Student: What surface does this minibinder cover on its target, a bacterial CarD-like/TRCF RNAP-interacting domain-containing protein?

The target is: MRVTKDAMVALGYGKYFRADHIVGLVPIEEGRGPGQRTYVYVEGHGAPVVASRSESAILRDMVETPREITRAREQHHLLADILDSVKNLDPTLRSIIRSQGQWDLTRLEEQIMDLLEEVES

The starting binder is: DELIELIREDREEAKKSPDGLEEFGSKMISLVVELIREIKDPVELLRNLKIIFESLVEFQREMNQ

The predicted pose of the binder on its target:
Amino acid sequence: MRVTKDAMVALGYGKYFRADHIVGLVPIEEGRGPGQRTYVYVEGHGAPVVASRSESAILRDMVETPREITRAREQHHLLADILDSVKNLDPTLRSIIRSQGQWDLTRLEEQIMDLLEEVES
Amino acid sequence: DELIELIREDREEAKKSPDGLEEFGSKMISLVVELIREIKDPVELLRNLKIIFESLVEFQREMNQ
């Protein structure tokens, strides 16, 4: 299970915190209202923050879903495959693509390479 | 799929023309432009683009043999 690095997580009550700064979730066992509530421990905070959401709901928002992980991996693989194909196109096809599609494949290659390097684990 | 069959038909037709490489290239670019306008899901768009670019590479190899 991976915590989303750049996502803000809504705690309820108008409170938002970075997913990767939440270090603990403890359900509030006592009734503080009709719904489940959570003590949220945040990095650098001495006291927990009260959330109007359950710990499982907050956790679900903190982690990437299996679908999102699968899609990101598929995007990466698709971009790599496209890059390989574009690099292997002859000058004649590259010229046709530029003239009729207004696509500069050299720039496209550079953009894809930048994206693939950015997703280094 | 319908995309793969369309591409296959265009490849076979282009093989019969002396300008086949340019014809296939032009048809594939027209298809890319159409798909960019019609497909909203980025992953689905990339899947289709992959097929098209791989088909272009395969066709140019066939024309060189």
């Amino acid at each position: 299970m991976r915590v989303t690095k750049d996502a803000m997580v809504a705690l309820g009550y108008g409170k938002y915190f970075r997913a990767d700064h939440i270090v603990g979730l403890v359900p509030i066992e006592e009734g503080r209202g009709p719904g489940q509530r959570t003590y949220v421990y945040v990095e650098g905070h001495g006291a927990p923050v009260v959330a109007s959401r359950s710990e499982s709901a907050i956790l679900r928002d903190m982690v990437e879903t299996p679908r999102e992980i699968t899609r990101a991996r598929e995007q990466h693989h698709l971009l790599a495959d496209i890059l390989d194909s574009v690099k292997n196109l002859d000058p004649t096809l590259r010229s046709i693509i530029r003239s009729q599609g207004q696509w500069d494949l050299t720039r496209l290659e550079e953009q894809i390479m930048d994206l693939l390097e950015e997703v280094e684990s | 799929d319908e995309l793969i069959e369309l591409i296959r038909e265009d490849r076979e037709e282009a093989k019969k023309s002396p300008d086949g490489l340019e014809e296939f290239g032009s048809k594939m670019i027209s298809l890319v432009v159409e798909l960019i306008r019609e497909i909203k899901d980025p992953v689905e768009l990339l899947r289709n683009l992959k097929i098209i670019f791989e088909s272009l590479v395969e066709f140019q190899r066939e024309m060189n043999q």

Tutor: It covers a mostly helical stretch from Arg71 to Trp103, mixing hydrophobic and polar side chains. The binder has 65 residues, so every higher number here belongs to the target. All structures and binding effects we discuss are computed, not measured. Each step starts from the parent, the best design so far.

Student: What happens with Ile7Val, Glu22Lys and Val43Ile?

Tutor: Ile7 has no lasting target contact, Glu22 rests on Ile96, and Val43 meets Arg71, Glu74 and Gln75. The predicted effect is neutral, so the parent stays. The new side chains keep the same partners.

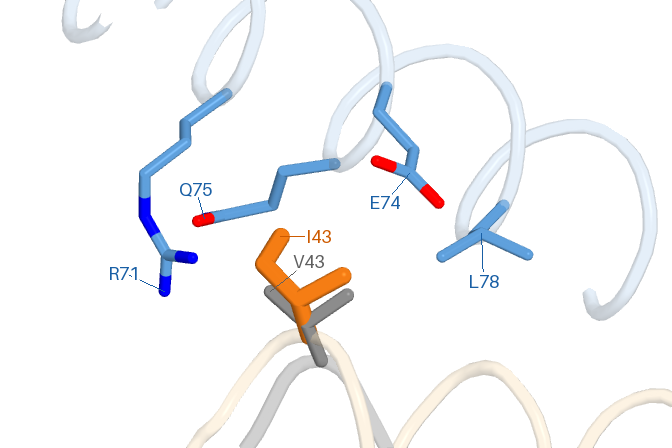
Val43Ile beside Arg71, Glu74 and Gln75, with the old side chain gray, the new one orange and target residues blue. In every panel, a dashed line is a polar contact in that particular model; the text follows the consensus of the predictions, so the two can differ.

Student: And Leu21Val with Leu56Met?

Tutor: Both leucines touch Leu93, and Leu21 also meets Thr92. Predicted binding is about unchanged, and neither replacement is kept. Val21 retains both partners while Met56 shifts to Ile97, perhaps an even hydrophobic trade.

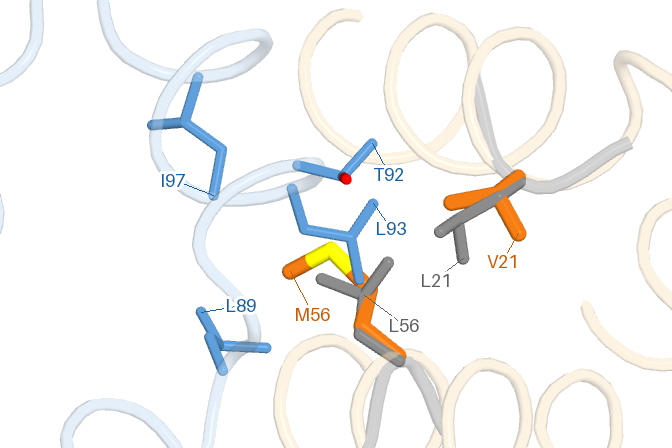
Leu21Val and Leu56Met near target Thr92, Leu93 and Ile97.

Student: What about Gly25Leu, Ile36Phe and Pro42Asp?

Tutor: Gly25 grazes Leu93 and Ile96, Ile36 lies against Trp103, and Pro42 brushes Gln75. The predicted effect is strongly negative. No reliable bound arrangement emerges, so crowding by the larger side chains is only a guess.

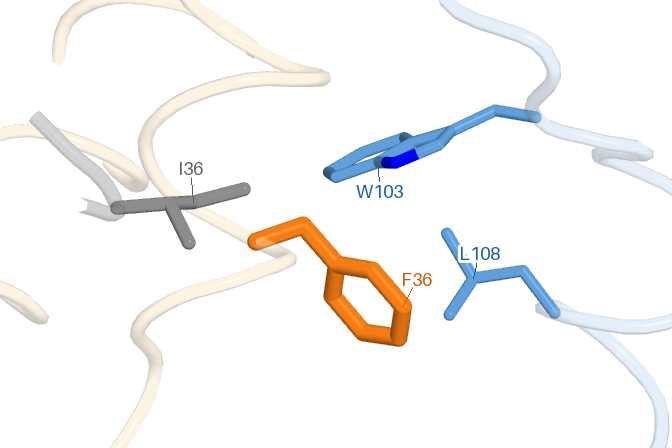
Ile36Phe overlaid on the parent's pose, with target Trp103 and Leu108.

Student: How do Arg47Ile and Val57His fare?

Tutor: Arg47 forms a salt bridge with Glu74 and touches Leu78, while Val57 sits against Ser85, Asn88 and Leu89. This variant is predicted to bind far more weakly, and its placement is uncertain. Losing the charge pair or fitting a bulkier polar ring could each be responsible.

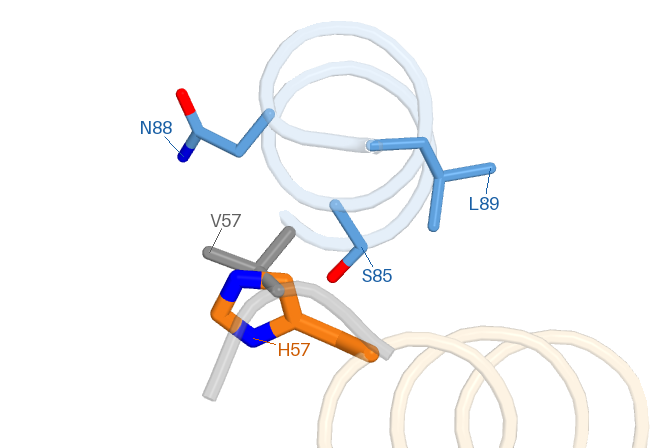
Val57His beside target Ser85, Asn88 and Leu89.

Student: What comes of Ser26Ile, Val33Lys and Val43Ile?

Tutor: Ser26 hydrogen-bonds to Gln100, Val33 has no lasting target contact, and Val43 meets Arg71, Glu74 and Gln75. The predicted effect is positive, and this becomes the parent. Ile26 lies against Ile96 and Gln100, Lys33 hydrogen-bonds to the Gly101 backbone, and Glu22 gains a hydrogen bond to Gln100. Ile43 keeps the old partners. Added hydrophobic surface and lysine's reach probably help, though no replacement is isolated.

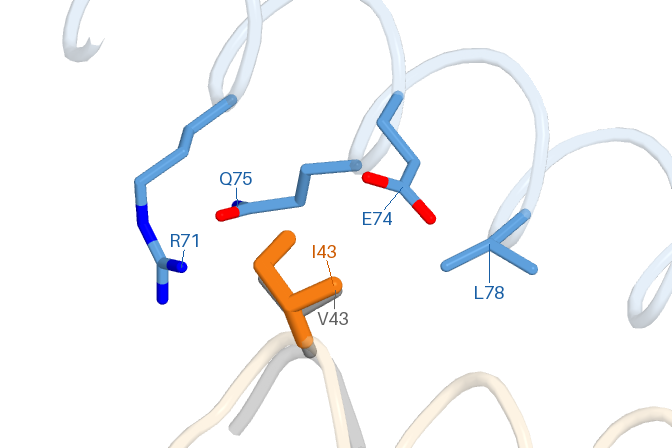
Val43Ile with target Arg71, Glu74, Gln75 and Leu78.

Student: What about Leu21Arg, Ile43Asn and Val57Tyr?

Tutor: Leu21 touches Leu93, Ile43 meets Arg71, Glu74 and Gln75, and Val57 meets Ser85, Asn88 and Leu89. The design is predicted to bind much more weakly. Asn43 hydrogen-bonds to its neighbours on the target, but Tyr57 keeps only Asn88, Arg21 puts a charge beside Leu93, and Leu46 and Lys50 lose Ile82. The new hydrogen bonds apparently cannot repay the lost packing.

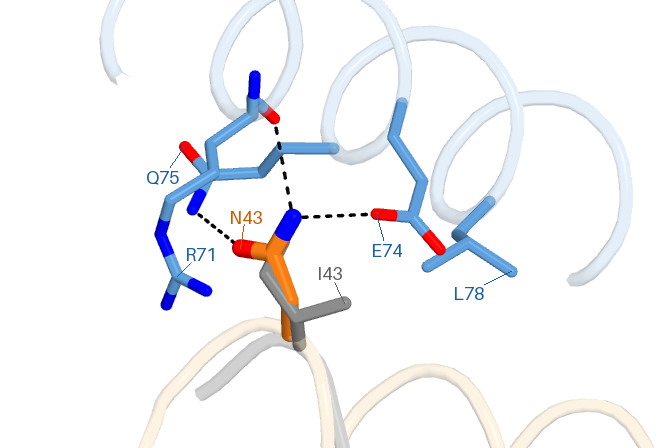
Ile43Asn among target Arg71, Glu74 and Gln75.

Student: And Glu22Lys with Met28Ala?

Tutor: Glu22 touches Ile96 and hydrogen-bonds to Gln100, while Met28 has no regular target partner. Here the predicted effect is negative. Lys22 keeps Ile96 but loses the hydrogen bond. Since Glu22Lys also appears in a neutral step, shortening Met28 may matter, perhaps within the binder's fold.

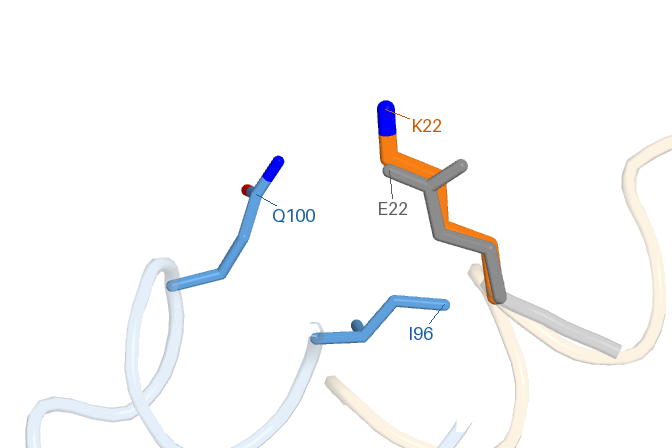
Glu22Lys near target Ile96 and Gln100.

Student: What do Phe53Ile and Glu54Arg do?

Tutor: Phe53 nestles among Ile82, Val86, Trp103 and Leu105, and Glu54 sits near the similarly charged Asp81. The predicted effect is large and negative. Ile53 reaches only Ser85 and Val86, and Arg54 merely brushes Ser85. Losing the ring's hydrophobic reach likely outweighs any relief from repulsion.

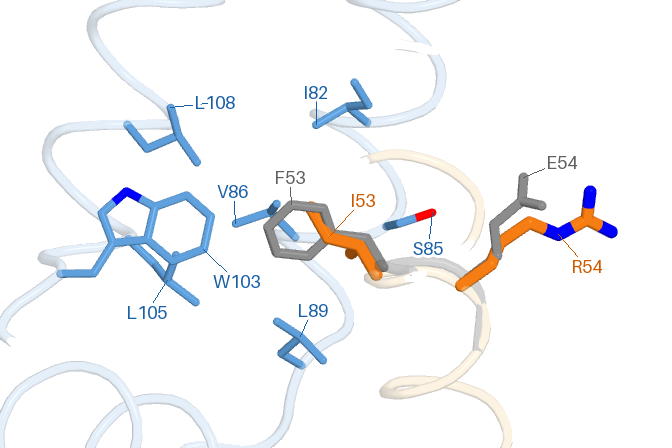
Phe53Ile and Glu54Arg with target Ile82, Ser85, Val86 and Trp103.

Student: How about Ile7Val, Glu22Lys and Ile29Thr?

Tutor: Ile7 lacks a target partner, Glu22 meets Ile96 and Gln100, and Ile29 touches Ile97 and Trp103. Predicted binding hardly moves, so the parent stands. Thr29 meets Gly101 and Trp103. Lys22 again loses the Gln100 hydrogen bond, suggesting that bond is dispensable.

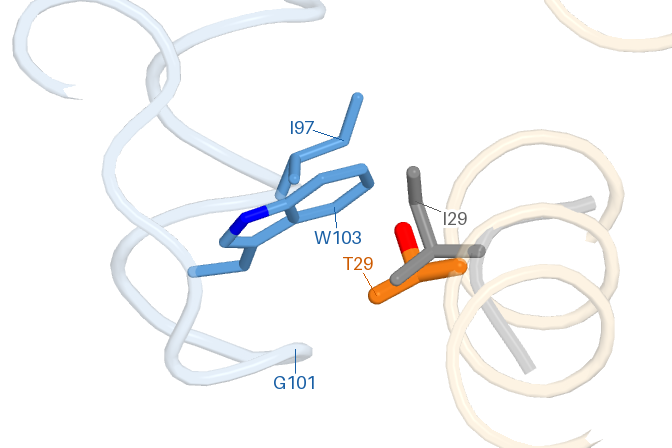
Ile29Thr beside target Ile97, Gly101 and Trp103.

Student: What follows from Gly25Ala and Lys50Glu?

Tutor: Gly25 grazes Leu93, while Lys50 lies along Leu78 and Ile82 and forms a salt bridge with Asp81. The variant is predicted to bind more weakly. Ala25 settles against Leu93 and Ile97, but Glu50 faces Asp81 with the same charge. Turning attraction into repulsion is the likely cost.

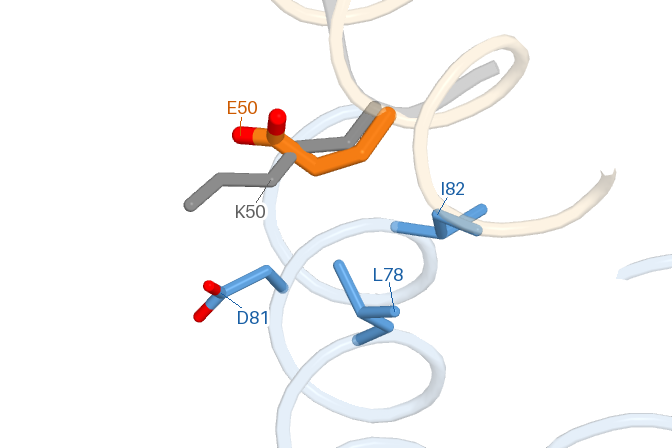
Lys50Glu with target Leu78, Asp81 and Ile82.

Student: And Leu21Ser, Phe53Tyr and Val57Met?

Tutor: Leu21 covers Leu93, Phe53 occupies the patch around Ile82 and Val86, and Val57 meets Ser85, Asn88 and Leu89. A strongly negative effect is predicted. There is no dependable pose to explain it, though disturbing several hydrophobic contacts together seems a plausible cause.

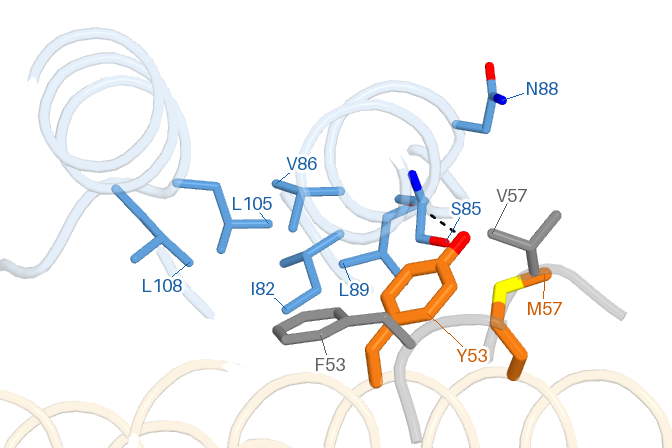
Phe53Tyr and Val57Met near target Ile82, Val86, Asn88 and Leu89.

Student: What about Ile26Trp, Phe53Tyr and Asn64Arg?

Tutor: Ile26 touches Ile96 and Gln100, Phe53 fills that same patch, and Asn64 hydrogen-bonds to Asp90. This design is predicted to bind far more weakly, again without a trustworthy pose. Phe53Tyr is common to both steps, so burying its hydroxyl may be costly, but its companions could also contribute.

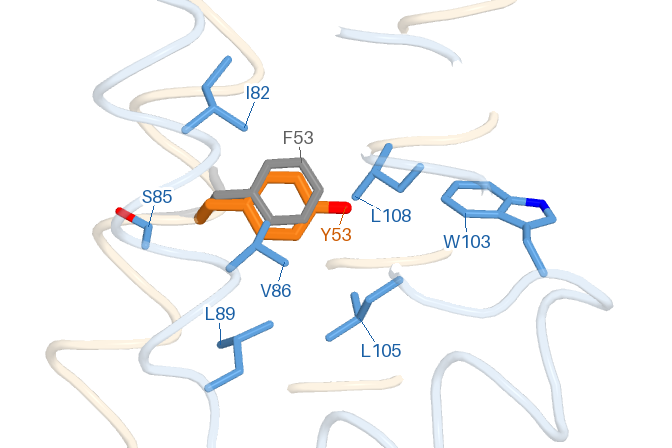
Phe53Tyr among target Ile82, Val86, Trp103 and Leu105.

Student: How does Asp1Ser with Leu45Ala turn out?

Tutor: Neither original residue touches the target consistently. The variant is predicted to bind more tightly and becomes the parent. Ser1 and Ala45 have no steady partners either. Elsewhere, Leu56 and Gln60 regain Leu93, Ile29 trades Trp103 for Gly101, Ile26 loses Ile96, and Glu22 loses its Gln100 bond. These shifts do not clearly explain the gain.

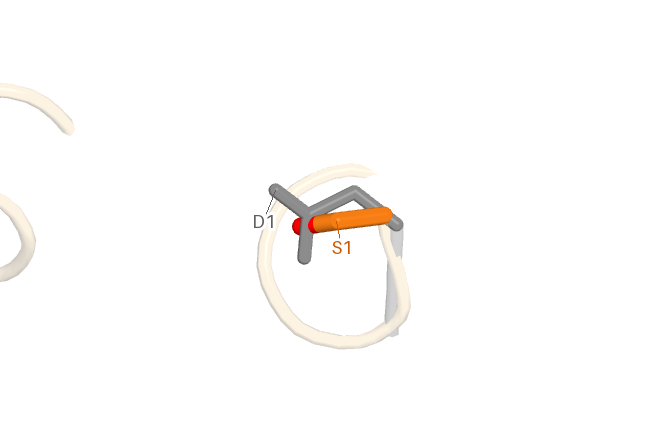
Asp1Ser, with no target residue close enough to draw.

Student: What happens with Leu46Ala and Phe53Leu?

Tutor: Leu46 contacts Gln75, Leu78, Leu79 and Ile82, and Phe53 contacts Ile82, Val86, Leu89, Trp103 and Leu105. The predicted effect is heavily negative, and the binder cannot be placed with confidence. Shrinking both probably leaves the hydrophobic centre underfilled.

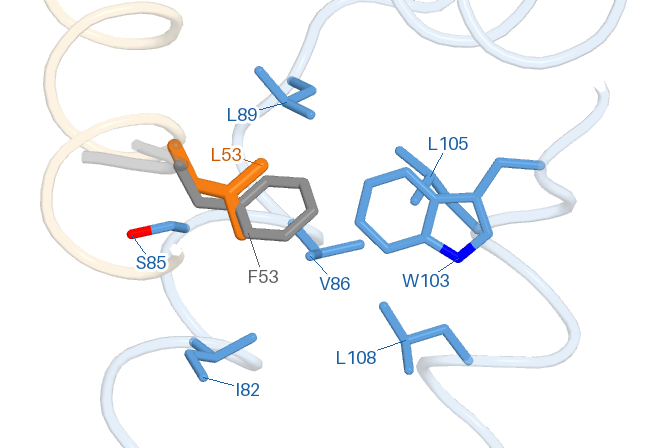
Phe53Leu with target Ile82, Val86, Leu89 and Trp103.

Student: And Lys33Gln with Leu56Val?

Tutor: Lys33 touches Gly101 and hydrogen-bonds to its backbone, while Leu56 rests on Leu93. This one is predicted to bind more weakly. Gln33 keeps only the hydrogen bond, Val56 switches to Leu89, and Gln60 loses Leu93. Poorer packing at either site may be the reason.

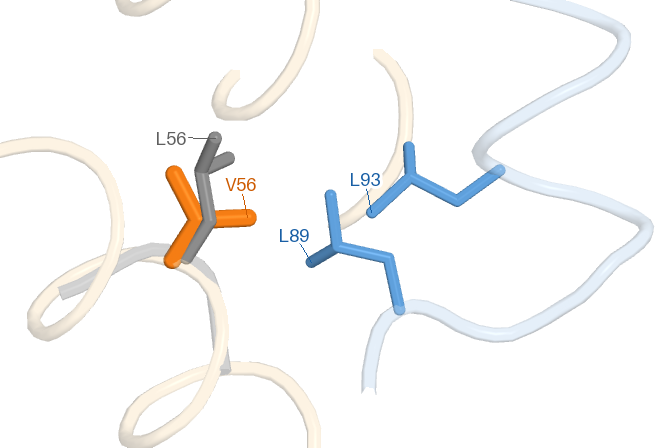
Leu56Val beside target Leu89 and Leu93.

Student: What do Glu9Arg and Ile29Thr bring?

Tutor: Glu9 has no lasting target contact, and Ile29 touches Ile97 and Gly101. The predicted effect is positive, so both replacements enter the parent. Thr29 meets Gln100 and Trp103, Lys33 moves its hydrogen bond to the Gln100 backbone and leans on Trp103, and Leu21 regains Thr92. Phe53 loses Trp103, and Arg9 finds no target partner. The rearrangement may help, but Ile29Thr also appears in a neutral step and cannot take sole credit.

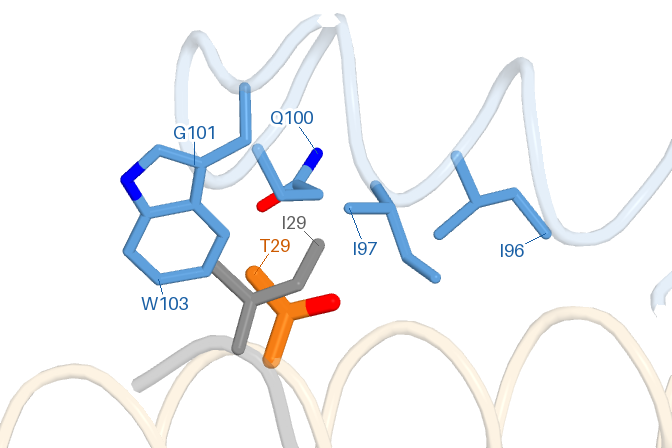
Ile29Thr near target Ile97, Gln100, Gly101 and Trp103.

Student: How about Glu22Lys, Met28Ala and Glu34Arg?

Tutor: Only Glu22 has a regular target partner, Ile96. The predicted effect is negative, and the parent stays. Lys22 still touches Ile96, so the contacts offer no explanation. Both steps containing Met28Ala lose ground, hinting that methionine supports the binder's fold.

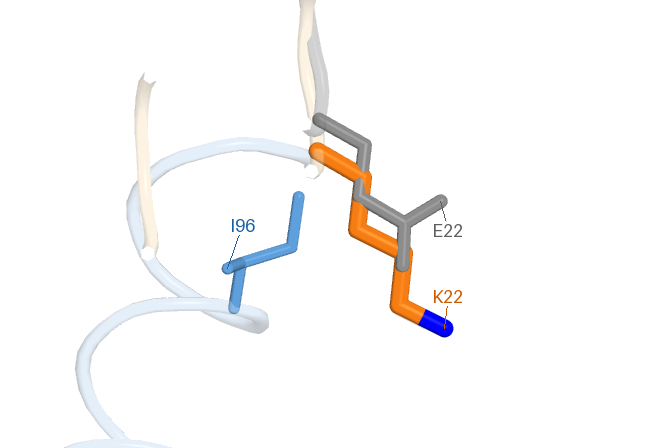
Glu22Lys beside target Ile96.

Student: Which design is best overall?

Tutor: The one carrying Asp1Ser, Glu9Arg, Ser26Ile, Ile29Thr, Val33Lys, Val43Ile and Leu45Ala. It is predicted to bind much more tightly than the start, with a confidently modelled interface.

Its sequence is: SELIELIRRDREEAKKSPDGLEEFGIKMTSLVKELIREIKDPIEALRNLKIIFESLVEFQREMNQ

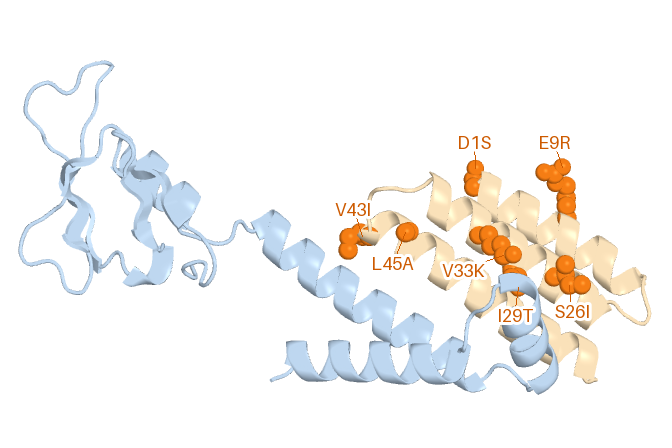
The final complex, with the target pale blue, the binder pale orange and side chains that differ from the start as orange spheres.

Student: So what does this target want from a binder?

Tutor: The predictions favor a hydrophobic ridge on the binder's third helix: Leu46 against Leu78, Leu79 and Ile82, Phe53 against Ile82, Val86 and Leu89, Leu56 on Leu93, and a compact Val57. Alongside it, they favor complementary charges, with Asp41, Arg47 and Lys50 facing Arg71, Glu74 and Asp81, while Gln60 hydrogen-bonds to the target backbone. On the second helix, hydrophobic Ile26, small Thr29 and long Lys33 together suit the area around Gln100 and Trp103.

They disfavor designs that replace Phe53, shrink Leu46, enlarge Val57, make position 21 polar, put an acid at position 50 or trim Met28. Because these replacements all come in combinations, each warning is an inference.